Interviewer: What is the target, and where does the binder sit on it?

Designer: It is the cell division protein ZapA from unclassified Pelagibacteraceae, possibly just one domain of it. The site is a mostly helical surface, with hydrophobic side chains bordered by charged ones. All structures and changes in binding here are predictions, not measurements.

Interviewer: The target sequence is: MMPSLELNIAGRPLKIQCSEDNQEVVKQIATEISSLIDLEKRESVPFLTSTFIAFLKSMENKFNEEKILKETLNTKLFYENQIQKLEEEKRDLKQIVDSILLKLNSELSSE

The starting design, a 70-residue minibinder, is: SKKDKLSYKKSSILLGLFAEEPNKPIELPGVSEEEKDKIVEILDKVAERFGVNIKIEKKEDGIRVTFLFN

Take binder L43, in helix 2, which rests against target F52 and L56. Is L43S deleterious to binding of the target?

Designer: No, it is predicted to be neutral, and the starting design stays. Serine only grazes those two residues, but binder I63 now meets target F52, which may make up for the loss.

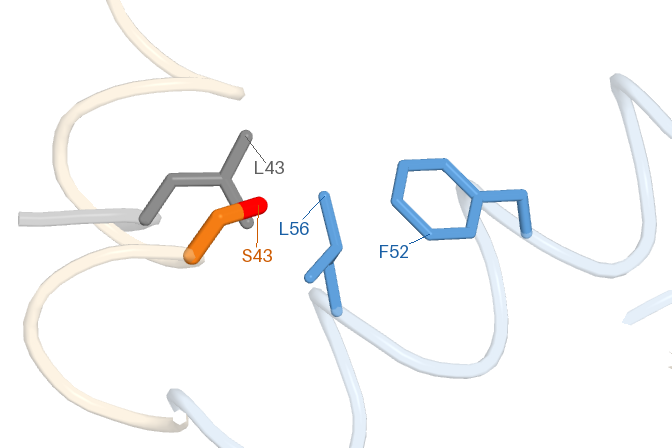
L43S beside target F52 and L56, with the old side chain gray, the new one orange and target residues blue. Only one of the repeated predictions is pictured each time, with dashes for its possible hydrogen bonds; the text counts only contacts that most of the models share.

Interviewer: Next door, binder I42 touches target L56 and E60. Could I42L weaken the interaction?

Designer: Unlikely; predicted binding stays similar, so isoleucine remains. This candidate's pose is too uncertain to read contacts from, though leucine does preserve the size and greasy character.

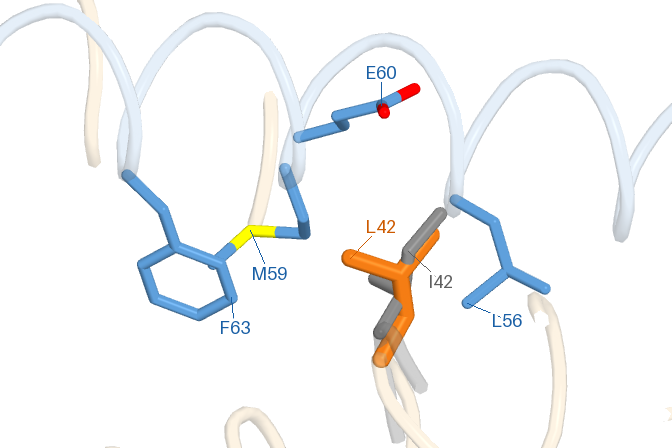
I42L with target L56, M59, E60 and F63.

Interviewer: With valine facing target L56 and E60 instead, does the I42V variant bind less well than the best design so far?

Designer: No, it is expected to bind about as well, and it is not kept. Its placement is also unreliable, so I can only infer that losing one carbon is tolerable.

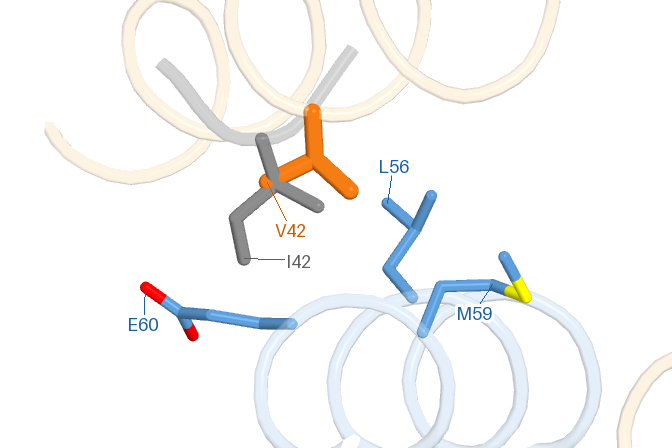
I42V with target L56, M59 and E60.

Interviewer: At that same position, is I42Y deleterious to binding?

Designer: Yes, it is predicted to be deleterious. No dependable pose shows why. Since leucine and valine are tolerated, tyrosine may be too bulky or too polar here.

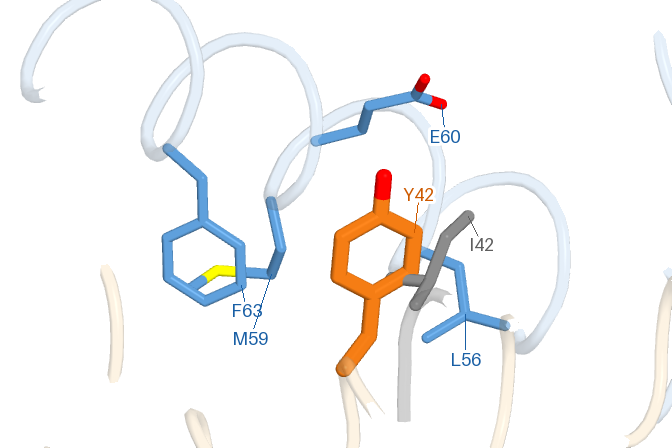
I42Y with target L56, M59, E60 and F63.

Interviewer: Binder E35, also in helix 2, forms a salt bridge with target R42. Could E35R weaken the interaction?

Designer: Unlikely; it is predicted to strengthen it greatly, and this becomes the best design so far. R35 pairs with target E60, replacing binder K38 in that role. Elsewhere, binder E21 gains a salt bridge to target R12 and contact with L48, binder K10 settles against target E32, and binder R49 is no longer close to the like-charged target K62. The charge reversal probably favors a better seating of the whole binder.

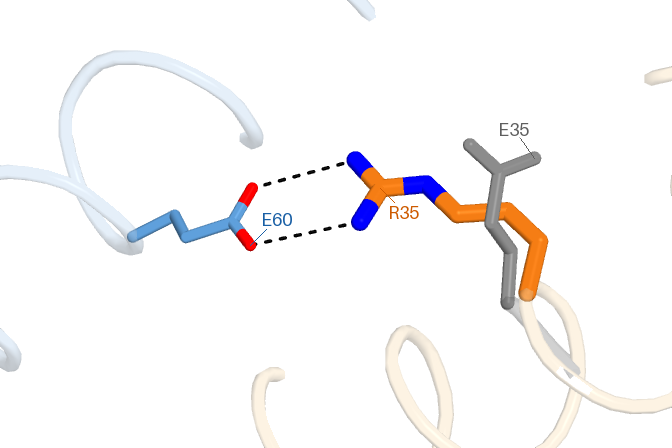
E35R with target E60, the old binder laid onto the new pose.

Interviewer: In that design, binder F18 in helix 1 nestles among target L48, T51, F52 and F55. Does the F18Y variant bind less well?

Designer: Yes, less well by prediction. Tyrosine hydrogen-bonds to the backbone of target T51 and F52 but loses F55, while binder L17 shifts from target T51 to F47. Burying a hydroxyl in this greasy pocket may cost more than the hydrogen bonds repay.

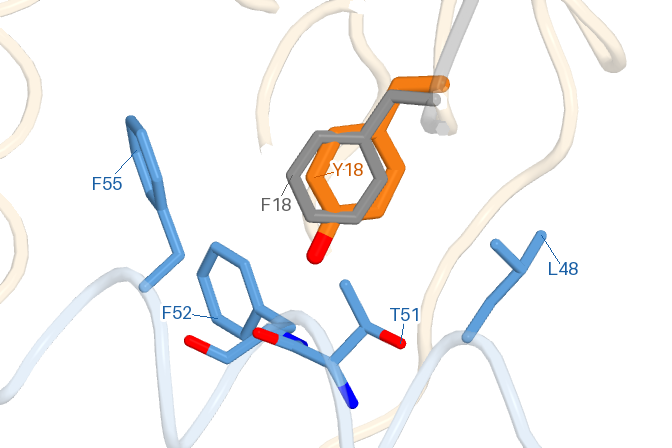
F18Y with target L48, T51, F52 and F55.

Interviewer: Binder K9, in helix 1, lies against target V26 and I29. Is K9I deleterious to binding?

Designer: No, it is predicted to be advantageous, and it is carried forward with E35R. The isoleucine touches only target I29. Binder K3 gains a salt bridge to target E65, while binder Y8 loses its contacts with target K62 and E66. A hydrophobic patch plausibly suits isoleucine better than lysine, whose charge prefers water.

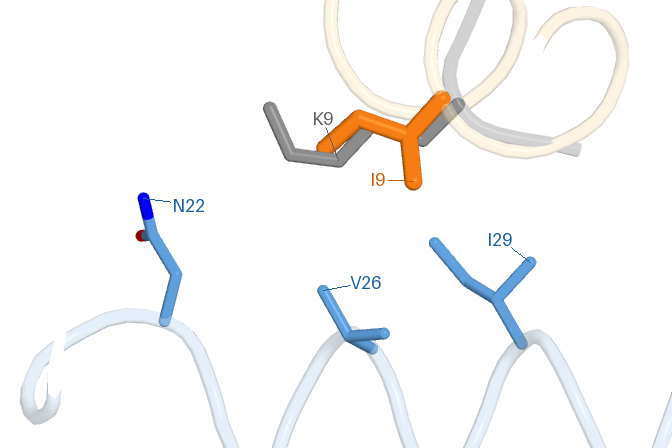
K9I with target N22, V26 and I29.

Interviewer: Binder R49, in helix 2, leans on target F63 and forms a salt bridge with E66. Could R49G weaken the interaction?

Designer: Yes, it likely weakens it, according to the prediction. Glycine makes no lasting target contact, and other contacts go too, including binder V46 with target F63 and binder L43 with target L56. The missing side chain probably matters, and glycine may also loosen the helix.

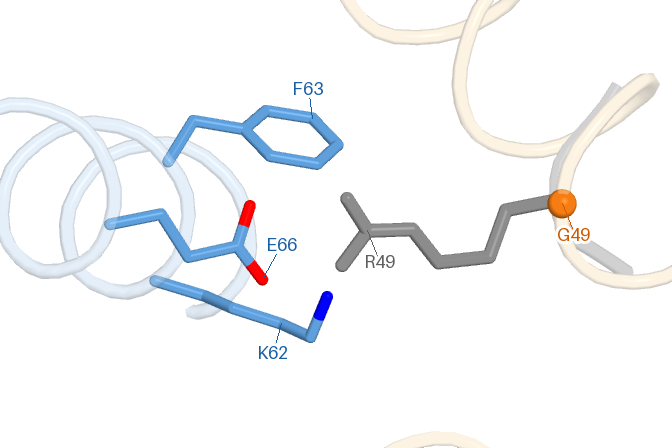
R49G with target K62, F63 and E66.

Interviewer: Return to binder F18, among target L48, T51, F52 and F55. Does the F18L variant bind less well than the best design so far?

Designer: Yes, its computed binding is weaker. Leucine keeps the other partners but no longer reaches target L48. Together with the tyrosine result, this suggests the pocket prefers a full aromatic ring with no polar tip.

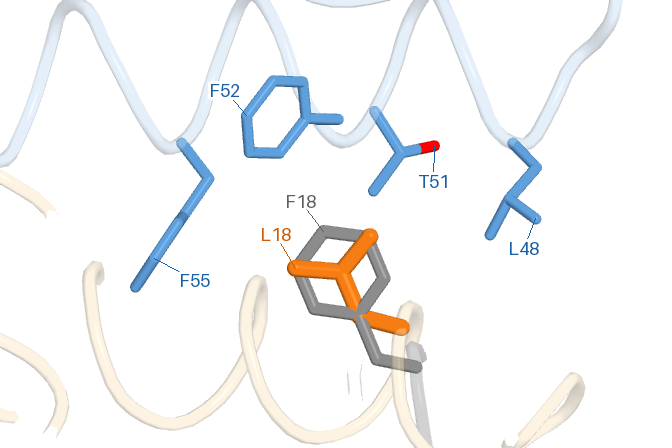
F18L with target L48, T51, F52 and F55.

Interviewer: Binder F67, in strand 3, contacts target F52 and F55. Is F67Y deleterious to binding?

Designer: Yes, the mutation is predicted to be deleterious. Tyrosine holds on to target F52 but loses F55. Its hydroxyl may be poorly accommodated in these nonpolar surroundings, displacing the ring.

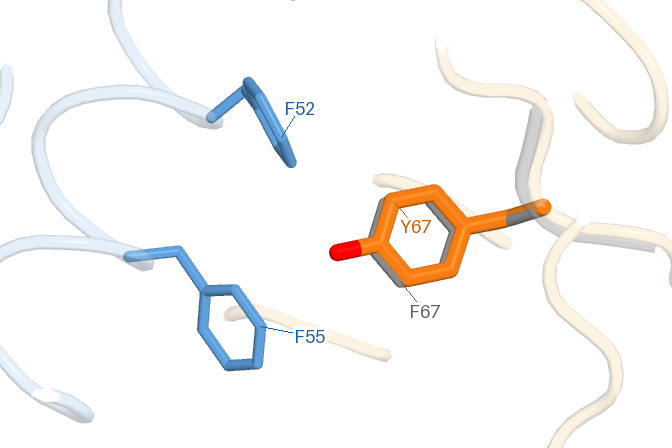
F67Y with target F52 and F55.

Interviewer: Binder S11, in helix 1, only brushes target F55 and M59. Could S11Y weaken the interaction?

Designer: Unlikely; it is expected to stay similar, so serine remains. Tyrosine lies against target F55, S58, M59 and K62 and hydrogen-bonds to the backbone of S58. The contacts don't explain why that brings no gain.

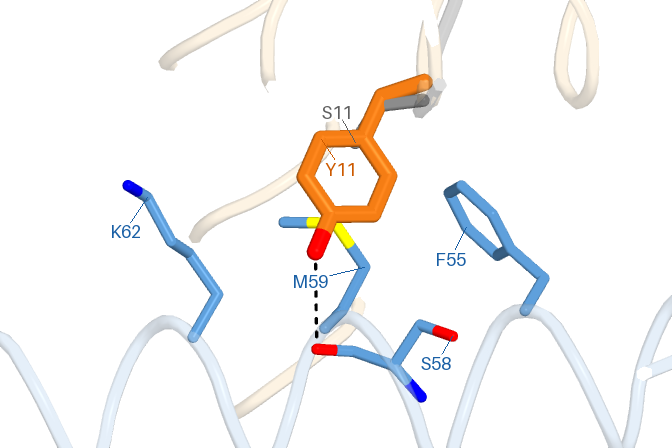
S11Y with target F55, S58, M59 and K62.

Interviewer: Back at binder F67, against target F52 and F55, does the F67W variant bind less well?

Designer: No, about as well in the prediction, and phenylalanine stays. Tryptophan keeps both partners, although binder K24 loses touch with target L48. There seems to be room for a larger ring, which points to the hydroxyl as tyrosine's problem.

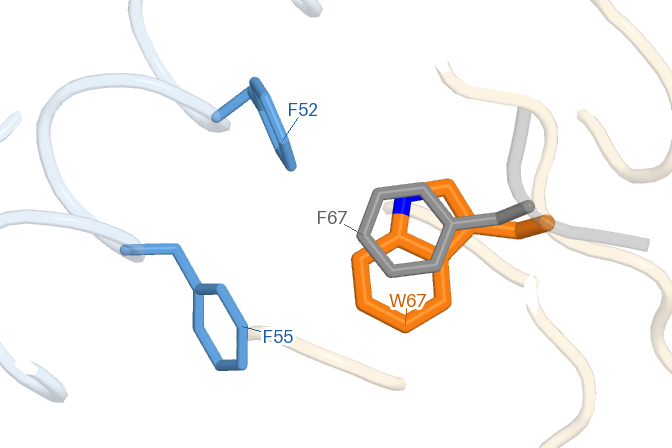
F67W with target F52 and F55.

Interviewer: Consider binder S11 again, with its faint contact to target F55 and M59. Is S11A deleterious to binding?

Designer: No, it is computed to be neutral and is not adopted. Alanine skims the same two residues. With serine, alanine and tyrosine faring alike, this position appears permissive.

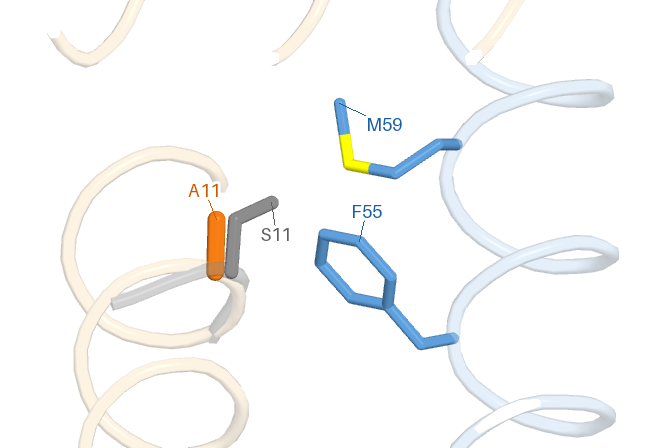
S11A with target F55 and M59.

Interviewer: Binder K3, early in helix 1, has that salt bridge to target E65. Could K3N weaken the interaction?

Designer: Unlikely; modelled binding stays similar, and lysine is retained. Asparagine gives up the bridge and only just reaches target K62. That ion pair probably contributes little, as is common where water competes for the charges.

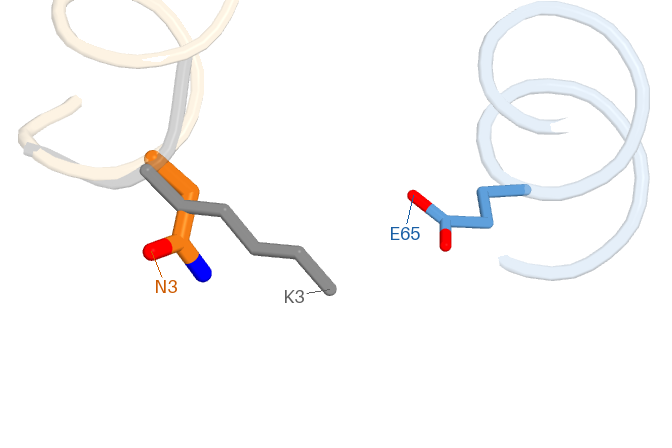
K3N with target E65.

Interviewer: Binder E27, in strand 1, scarcely contacts target T49. Does the E27N variant bind less well than the best design so far?

Designer: No, this candidate is predicted to bind about as well, so nothing changes. Asparagine is similarly marginal to target T49, and binder E21 slips off target L48. The position probably lies too far out for its charge to matter.

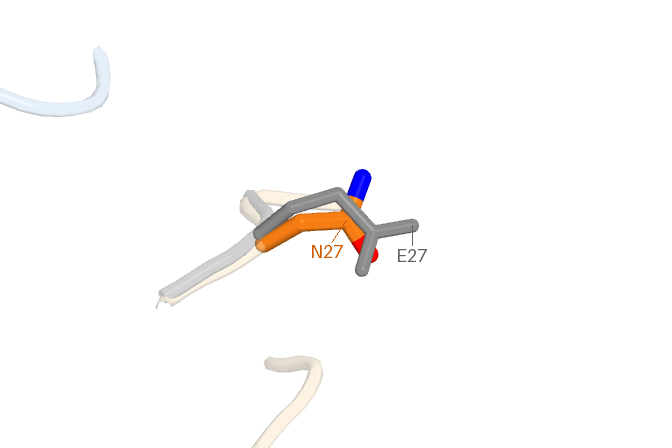
E27N, with no target residue close enough to be drawn.

Interviewer: The binder's L14, in helix 1, sits against target I33 and F55. Is L14F deleterious to binding?

Designer: No, it is predicted to be advantageous, and this becomes the best design so far. Phenylalanine keeps both partners and adds target I37, T51 and A54. Binder I13 also meets target I29, and binder I42 meets target L56, though binder F50 leaves target M59. The ring likely fills hydrophobic space that leucine leaves open.

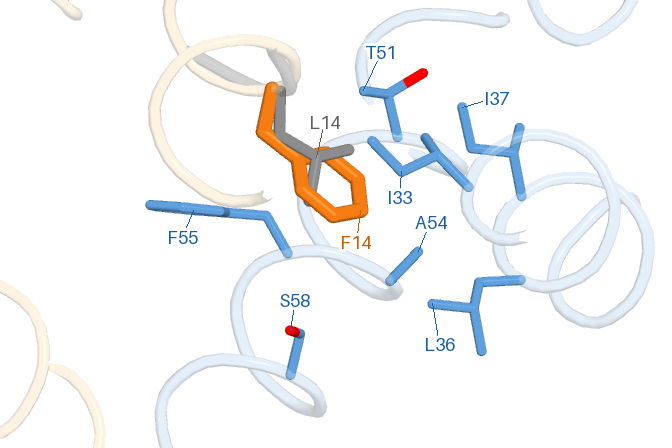
L14F with target I33, L36, I37, T51, A54, F55 and S58.

Interviewer: One helical turn along, binder L17 touches the target's I9, L14 and T51. Could L17W weaken the interaction?

Designer: Yes, it is expected to weaken it, so leucine stays. Tryptophan keeps target L14 and T51 and reaches R12, P13 and F47, but loses target I9. It may be too large for leucine's niche and settle for a poorer fit nearby.

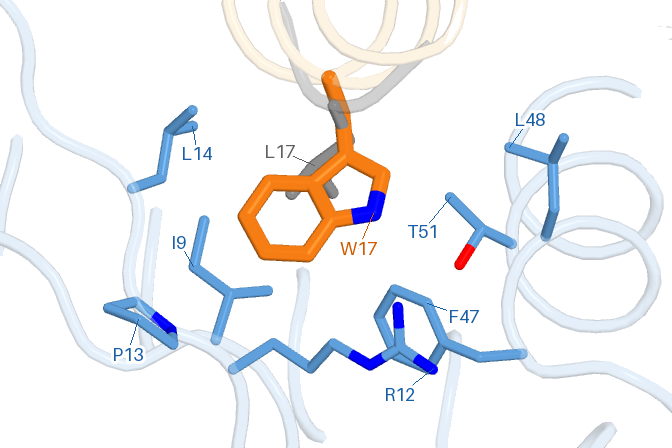
L17W with target I9, R12, P13, L14, F47, L48 and T51.

Interviewer: Which candidate is best overall?

Designer: The one combining E35R, K9I and L14F. It is predicted to bind far better than the start, and its interface is modelled with confidence. Its sequence is: SKKDKLSYIKSSIFLGLFAEEPNKPIELPGVSEERKDKIVEILDKVAERFGVNIKIEKKEDGIRVTFLFN

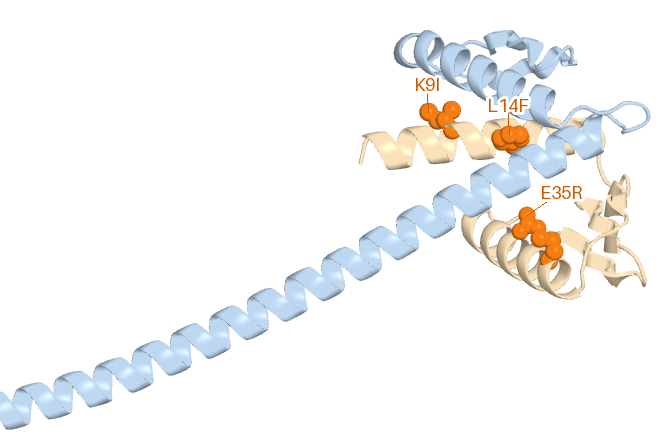
The whole final complex, target pale blue and binder pale orange, with the side chains from K9I, L14F and E35R as orange spheres.

Interviewer: So what does this target want from a binder?

Designer: The predictions favor a well-fitted hydrophobic core around target F52 and F55. On the binder, that means phenylalanine at 14 and 18, phenylalanine or tryptophan at 67, leucine over tryptophan at 17, and isoleucine over lysine at 9, facing target I29. Along helix 2, they favor an aliphatic side chain at 42 and arginines at 35 and 49, paired with target E60 and E66 respectively. Arginine at 35 brings the largest predicted gain.

Binder positions 3, 11, 27 and 43 tolerate the mutations tried. The predictions argue against tyrosine at 18, 42 or 67, shrinking 18 to leucine, and glycine at 49. They reward added bulk where it appears to fill a hydrophobic space, as at binder position 14, but touching more of the target is not enough by itself.